Mutating a nanobody against peptidyl-tRNA hydrolase

The nanobody covers a patch of peptidyl-tRNA hydrolase made of two helices and the strands and loops beside them, where charged side chains lie among hydrophobic ones and exposed backbone. All structures and effects on binding described here are computed, and none has been measured.

Target: MEENIKQVIIIRKDLKMPKGKMVAQGSHASLGAILETMRRKELNKNSYELILDIEKHSDLDVWINGIFKKVCLYVNSESELTNIYNKAMEMKLPAYMTVDLGLTVFNGVKQKTAVAIGPAKGDKIDEITGNLKLL

Starting nanobody: QVQLQESGGGLVQAGGSLRLSCAASGSTFTFNSMGWYRQAPGKQRELVAHSQLFGEPAYADSVKGRFTISRDNAKNTVYLQMNSLKPEDTAVYYCNAVQFNGSGGVDDYWGQGTQVTVSS

Computed backbone of the complex, before any changes:
Amino acid sequence: MEENIKQVIIIRKDLKMPKGKMVAQGSHASLGAILETMRRKELNKNSYELILDIEKHSDLDVWINGIFKKVCLYVNSESELTNIYNKAMEMKLPAYMTVDLGLTVFNGVKQKTAVAIGPAKGDKIDEITGNLKLL
Amino acid sequence: QVQLQESGGGLVQAGGSLRLSCAASGSTFTFNSMGWYRQAPGKQRELVAHSQLFGEPAYADSVKGRFTISRDNAKNTVYLQMNSLKPEDTAVYYCNAVQFNGSGGVDDYWGQGTQVTVSS
């Protein structure tokens, strides 16, 4: 019944990334946000397990089994992107910030390019991103 | 069960350095994130730095370039190297650890705090 579960992807529009790069950076953030919710267990010095426990009717369960809703937004500075990421972490929401090494487009300079927040209830995410514009 | 133990706080002169440590016990999994918050008298608790499993660490603007967080995932231990300390860094520093529990909820653990005092 509660179908307001989403993941939000925020892109640094000021970096003027080509479309393919924006897709790659946003995809990295989207996957990273999920990976950061998994349980990690070291098996030995060369390997580890990642385990995703999903309770039925949880936000993650609803999101995965629904339309997989994503909303893409943008910001125009590194500081704004980082502040959004930090707020999501303070709220204990799933989140990930993509840092690109800059090897292809940014002349070897590391860049914070994208953040994903969620999946989580939309009203919780909107506390952070509700005033941002659609990409 | 899960317990977080901070250490490394103390009194230091402005411009000095301290290294905080926080060791977690009681979990067989690496926490999804570990980090540091601080609270000065009369102020709200604020995020200082945090580290995730795979993502790059992040910092509050007020400490960027001066503080470095690092993490030993195998030991579930987080460190905060604090350089170029200022009197406004004076606060109780709290270790925080976060574990997602699969129900859409979060297990959120806090240490008892360690006092950092920076004299002028």
């Amino acid at each position: 019944m509660e179908e307001n579960i989403k993941q939000v992807i925020i892109i640094r529009k000021d970096l003027k990334m080509p479309k393919g790069k924006m897709v790659a950076q946003g995809s990295h953030a989207s996957l990273g946000a999920i990976l950061e919710t998994m349980r990690r267990k070291e098996l030995n010095k060369n390997s580890y397990e990642l385990i995703l426990d999903i309770e039925k009717h949880s936000d993650l369960d609803v999101w995965i089994n629904g339309i997989f809703k994503k909303v893409c937004l943008y910001v125009n500075s590194e500081s704004e992107l980082t502040n959004i990421y930090n707020k999501a972490m303070e709220m204990k929401l799933p989140a990930y910030m993509t840092v690109d090494l800059g090897l292809t487009v940014f002349n070897g300079v590391k860049q914070k390019t994208a953040v994903a927040i969620g999946p989580a209830k939309g009203d919780k995410i909107d506390e952070i991103t509700g005033n941002l514009k659609l990409l | 069960q899960v317990q977080l133990q901070e250490s490394g706080g103390g009194l230091v002169q402005a411009g000095g350095s301290l290294r905080l440590s926080c060791a977690a016990s009681g979990s067989t999994f690496t926490f999804n994130s570990m980090g540091w918050y601080r609270q000065a008298p009369g102020k709200q608790r604020e995020l200082v730095a945090h580290s995730q499993l795979f993502g790059e660490p992040a910092y509050a603007d007020s400490v960027k370039g001066r503080f470095t967080i690092s993490r030993d995932n195998a030991k579930n231990t987080v460190y905060l190297q604090m350089n170029s300390l200022k009197p406004e860094d004076t606060a109780v520093y709290y270790c925080n650890a976060v574990q997602f529990n699969g129900s859409g909820g979060v297990d959120d653990y806090w240490g008892q705090g360690t006092q950092v005092t920076v004299s002028s």

Residues are numbered sequentially along each chain, not by an antibody scheme. Each mutant is compared with the parent, the best design up to that point.

Mutant 1. V106A shortens a CDR3 valine that packs against target K92. The ranking is essentially unchanged, and the parent stays. Alanine only grazes the lysine, while binder D108 forms a salt bridge to it. The valine contact may be minor, or the new bridge may offset its loss.

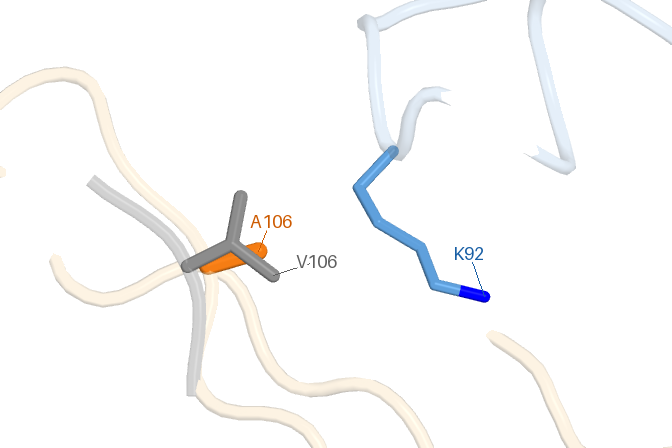
V106A beside target K92, with the old side chain in gray, the new one in orange and the target in blue. The close-ups each come from a single predicted structure, whose polar contacts are dashed; the description keeps to bonds found in a majority of the models.

Mutant 2. N32S changes a CDR1 asparagine that hydrogen-bonds to the backbone of target E36 and M38 and rests against T37. Predicted affinity falls sharply. Serine hardly reaches these residues, and binder K64 loses its salt bridge to target E78. Serine is probably too short to bridge the two backbone sites.

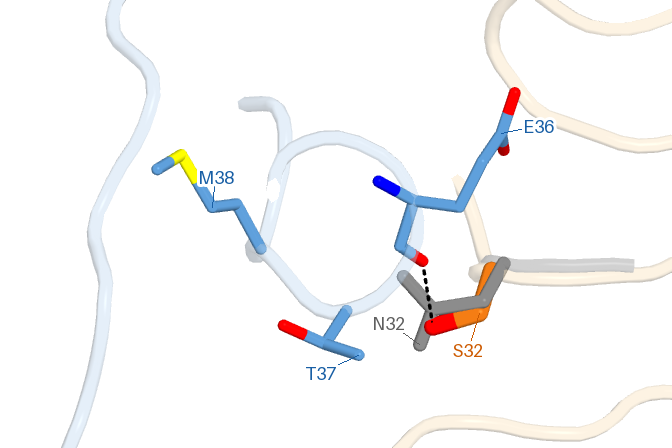
N32S with target E36, T37 and M38.

Mutant 3. F54H replaces a CDR2 phenylalanine that packs against target L35, E36, Y48 and L50, with a backbone hydrogen bond to E36. The mutant ranks lower. Histidine keeps that bond and adds another to E36, but leaves L35, Y48 and L50. The smaller, more polar ring seems to give up more than it gains.

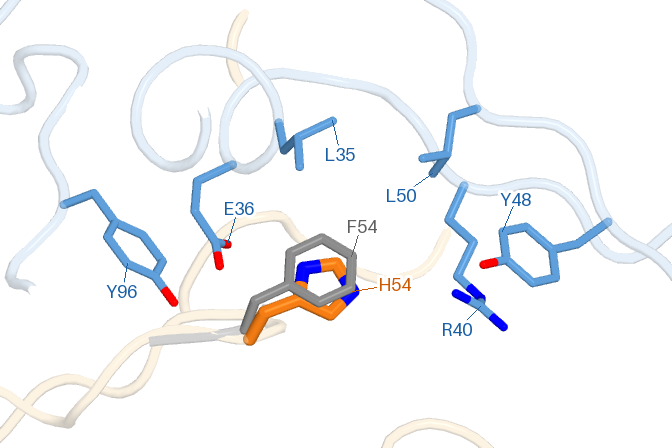
F54H with target L35, E36, R40, Y48 and L50.

Mutant 4. F54Y adds a hydroxyl to the same ring, which lies against target L35, E36, Y48 and L50. This is expected to enhance affinity, and the mutant becomes the parent. Tyrosine leaves Y48 and L50, keeps the L35 and E36 contacts, and hydrogen-bonds to target R40. Binder D108 also pairs with target K92. The likely advantage is a ring that still covers L35 while reaching a polar partner.

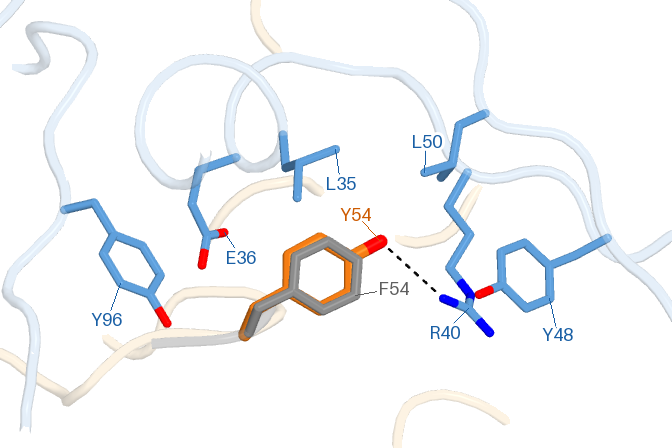
F54Y with target L35, E36, R40, Y48 and L50.

Mutant 5. S33Y enlarges a CDR1 serine that only brushes target M89. The two designs rank about level, so the parent is kept. Tyrosine packs against the methionine, and binder H50 gains a hydrogen bond to target N86. There appears to be room for a ring here, but little reward.

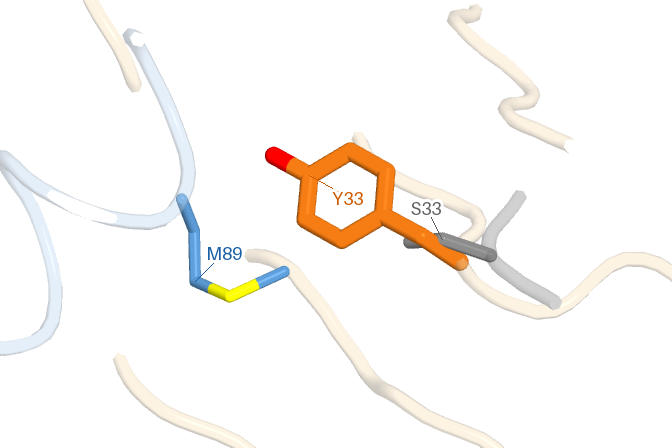
S33Y beside target M89.

Mutant 6. F29Y alters a CDR1 ring lying against target R39 and K41. Predicted affinity holds steady, and the mutation is not retained. Tyrosine keeps both contacts and adds a hydrogen bond to R39. That bond may do little more than replace bonds to water.

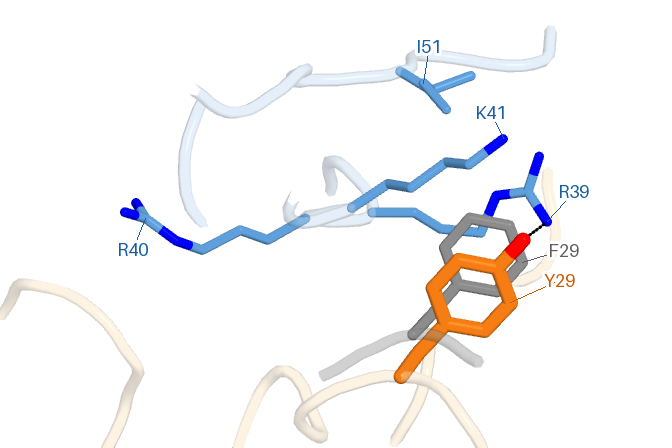
F29Y with target R39, R40, K41 and I51.

Mutant 7. P57Y replaces a CDR2 proline in marginal contact with target Y85. The result is inferior by the score. The tyrosine finds no stable partner, and although nearby binder residues gain contacts, these do not explain the drop. Proline may help by restraining the loop.

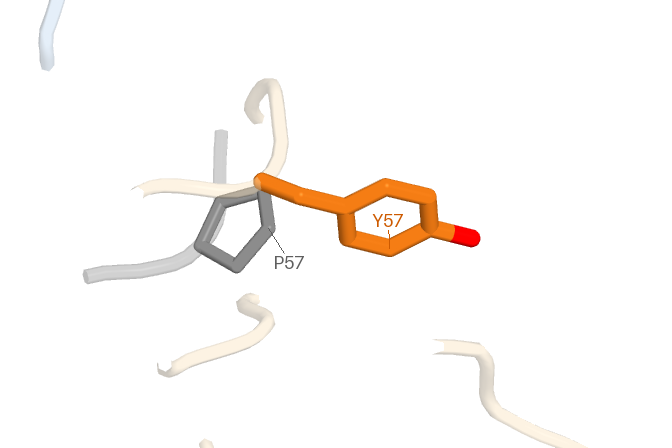
P57Y, with no target residue close enough to be drawn.

Mutant 8. F100L changes a CDR3 phenylalanine that packs against target T37, K92, L93 and P94. It ranks far lower. Leucine touches T37 and R39 but none of the other three, and binder Y54 loses its bond to target R40. A broad, flat ring is probably needed to span the gap between T37 and the P94 loop.

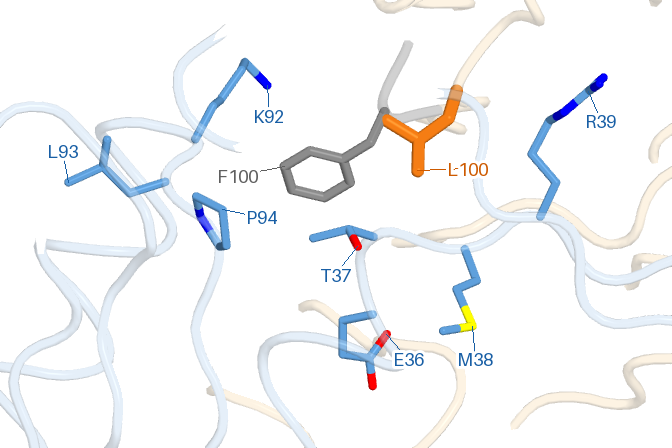
F100L with target T37, R39, K92, L93 and P94.

Mutant 9. G55L adds a side chain to a CDR2 glycine whose backbone hydrogen-bonds to target E36. A large reduction in affinity is expected. The complex is not modelled reliably, so no new contacts can be assigned. Leucine may crowd the target or disfavor a backbone turn that glycine adopts easily.

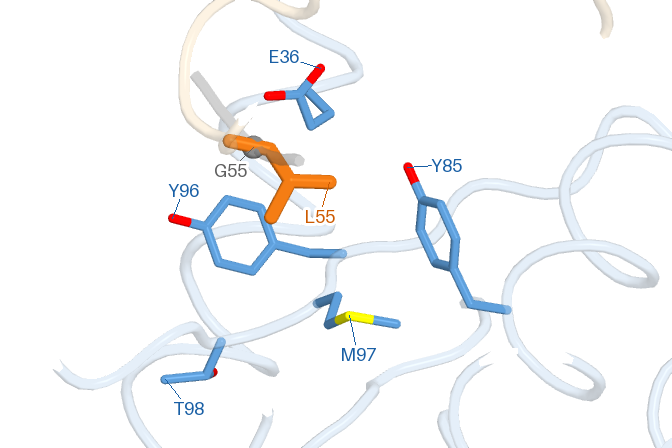
G55L with target E36, Y85, Y96, M97 and T98.

Mutant 10. T30S removes a methyl group from a CDR1 residue whose backbone hydrogen-bonds to that of target R40. The score hardly moves, and the parent stands. Serine makes the same bond, which suggests that the main chain does the work here.

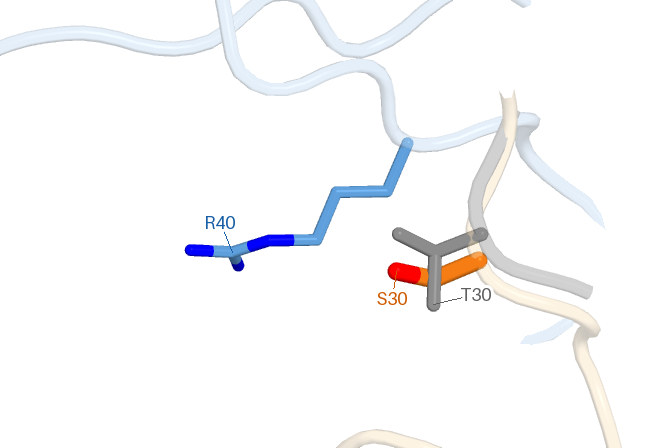
T30S beside target R40.

Mutant 11. L53R puts a positive charge on a CDR2 residue whose backbone bonds to target E36. The mutant is markedly inferior by the score. Its placement on the target is too uncertain to interpret. One possibility is repulsion from target R40, which the leucine touches in the starting design.

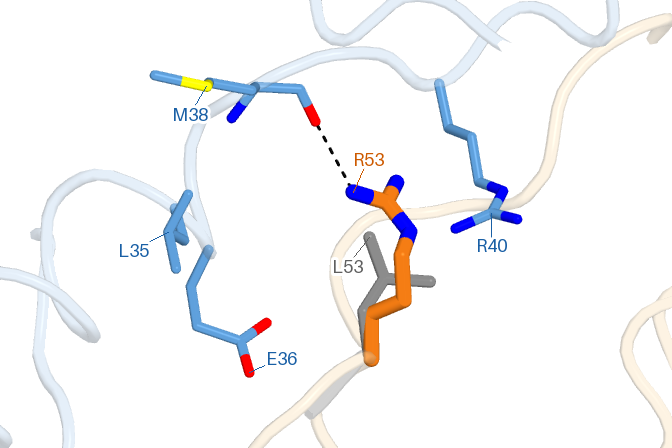
L53R with target L35, E36, M38 and R40.

Mutant 12. D108E lengthens the CDR3 aspartate that forms a salt bridge with target K92. Predicted affinity is about the same, and aspartate is kept. Glutamate preserves the bridge and also packs against the lysine, whose flexible side chain can presumably meet either acid.

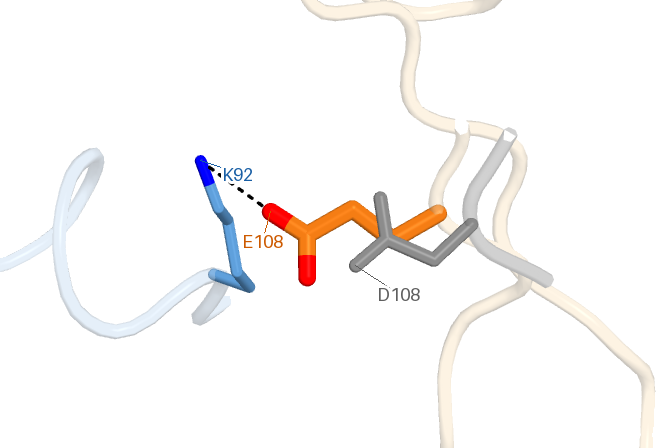
D108E beside target K92.

Mutant 13. N32Q extends by one carbon the asparagine that touches target T37 and bonds to the backbone of E36 and M38. The mutant ranks much lower. Glutamine bonds to the backbone of T37 and M38 instead, losing E36. Since serine also fares badly, this site seems to need an amide at just the reach of asparagine.

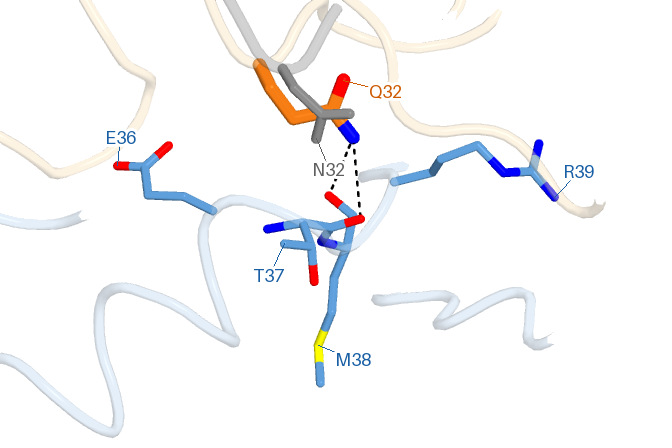
N32Q with target E36, T37, M38 and R39.

Mutant 14. G102D replaces a CDR3 glycine whose backbone hydrogen-bonds to target E55 and S58. Predicted affinity rises, and this mutant, which also carries F54Y, becomes the parent. Aspartate gives up both bonds and lies against target D53. Elsewhere, binder H50 gains contacts with target Y85 and N86, while binder N32 and F100 lose their packing on target T37 and L93, respectively. The contacts do not readily explain the gain: two neighboring acids would ordinarily repel, and the same H50 contacts appear in mutants that do not improve.

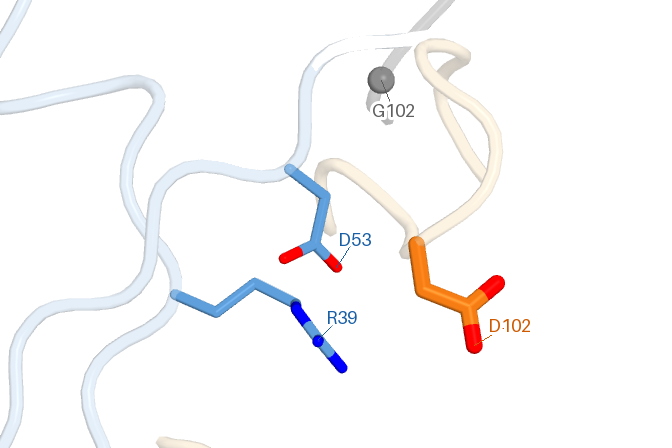
G102D with target R39 and D53, the old binder laid onto the new pose.

Mutant 15. F100L is made again in the new parent, where the phenylalanine packs against target T37 and P94. Predicted affinity drops steeply. Leucine keeps only T37, and the binder framework loses contacts from Y37 to target K92 and from L47 to target N86 and E90. Both leucine mutants lose P94, which supports the idea that the ring holds CDR3 against that loop.

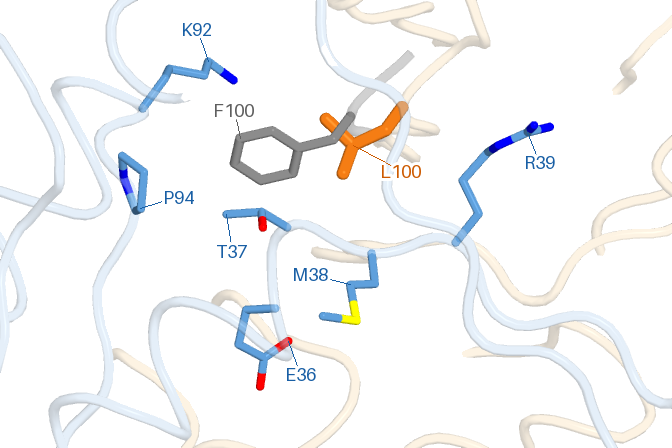
F100L with target T37, K92, P94 and neighboring residues.

Mutant 16. D108F puts an aromatic ring in place of the aspartate that touches target K92 and forms a salt bridge with it. This is expected to reduce affinity greatly. Phenylalanine still packs against the lysine but cannot pair with its charge, and binder L47 and H50 lose contacts on the target helix bearing Y85 and N86. Given that glutamate is tolerated, negative charge is the likely requirement.

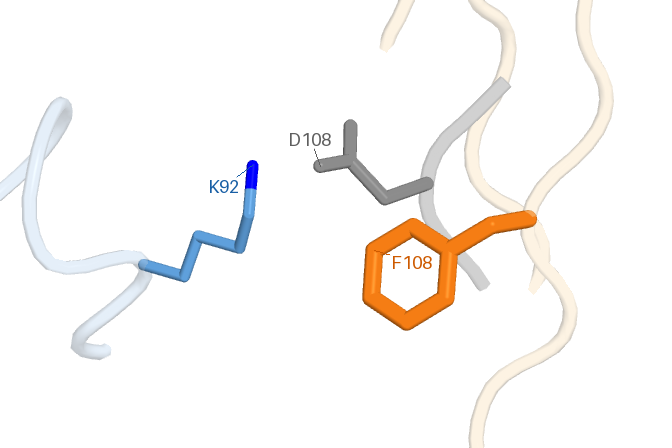
D108F beside target K92.

Mutant 17. Y54F removes the hydroxyl from the tyrosine that packs against target L35 and E36 and bonds to R40. The reversion ranks lower, so tyrosine stays. Phenylalanine regains target Y48 and L50 but loses the R40 bond. Tyrosine thus outranks phenylalanine in two backgrounds, suggesting that this bond is worth more than the extra packing.

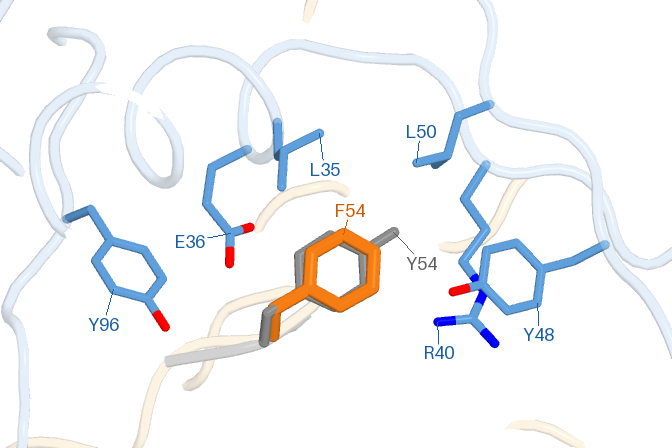
Y54F with target L35, E36, R40, Y48 and L50.

The best design overall is mutant 14, carrying F54Y and G102D. It ranks higher than the starting nanobody, and its interface is modelled with confidence.

Final nanobody: QVQLQESGGGLVQAGGSLRLSCAASGSTFTFNSMGWYRQAPGKQRELVAHSQLYGEPAYADSVKGRFTISRDNAKNTVYLQMNSLKPEDTAVYYCNAVQFNDSGGVDDYWGQGTQVTVSS

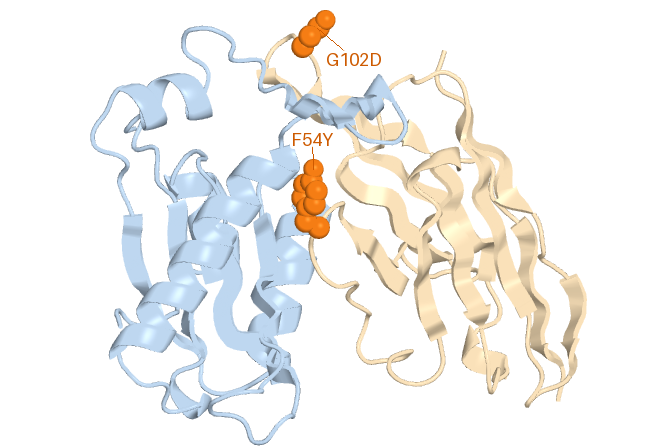
The final complex, with the target in pale blue, the binder in pale orange and the side chains that differ from the start as orange spheres.

Along target L35 to R40, the predictions favor a close fit to both backbone and side chains. Binder position 32 does best with asparagine, which bonds to the backbone of target E36 and M38. Binder positions 53 to 55 all present backbone to target E36, and do best with leucine at 53, tyrosine at 54 to cover target L35 and reach R40, and glycine at 55.

In CDR3, they favor phenylalanine at 100, spanning target T37 and P94, and either acid at 108, facing target K92. Aspartate is preferred to glycine at 102, for unclear reasons. Binder L47, H50 and Q52 cover the target helix from Y85 to E90, though no mutant tests them directly. Binder positions 29, 30, 33 and 106 tolerate the substitutions tried without predicted gain.

The changes to avoid in the binder, on these predictions, are a shorter or longer side chain at 32, arginine at 53, histidine at 54, bulk at 55, tyrosine for the proline at 57, loss of the ring at 100, and a hydrophobic ring for the acid at 108.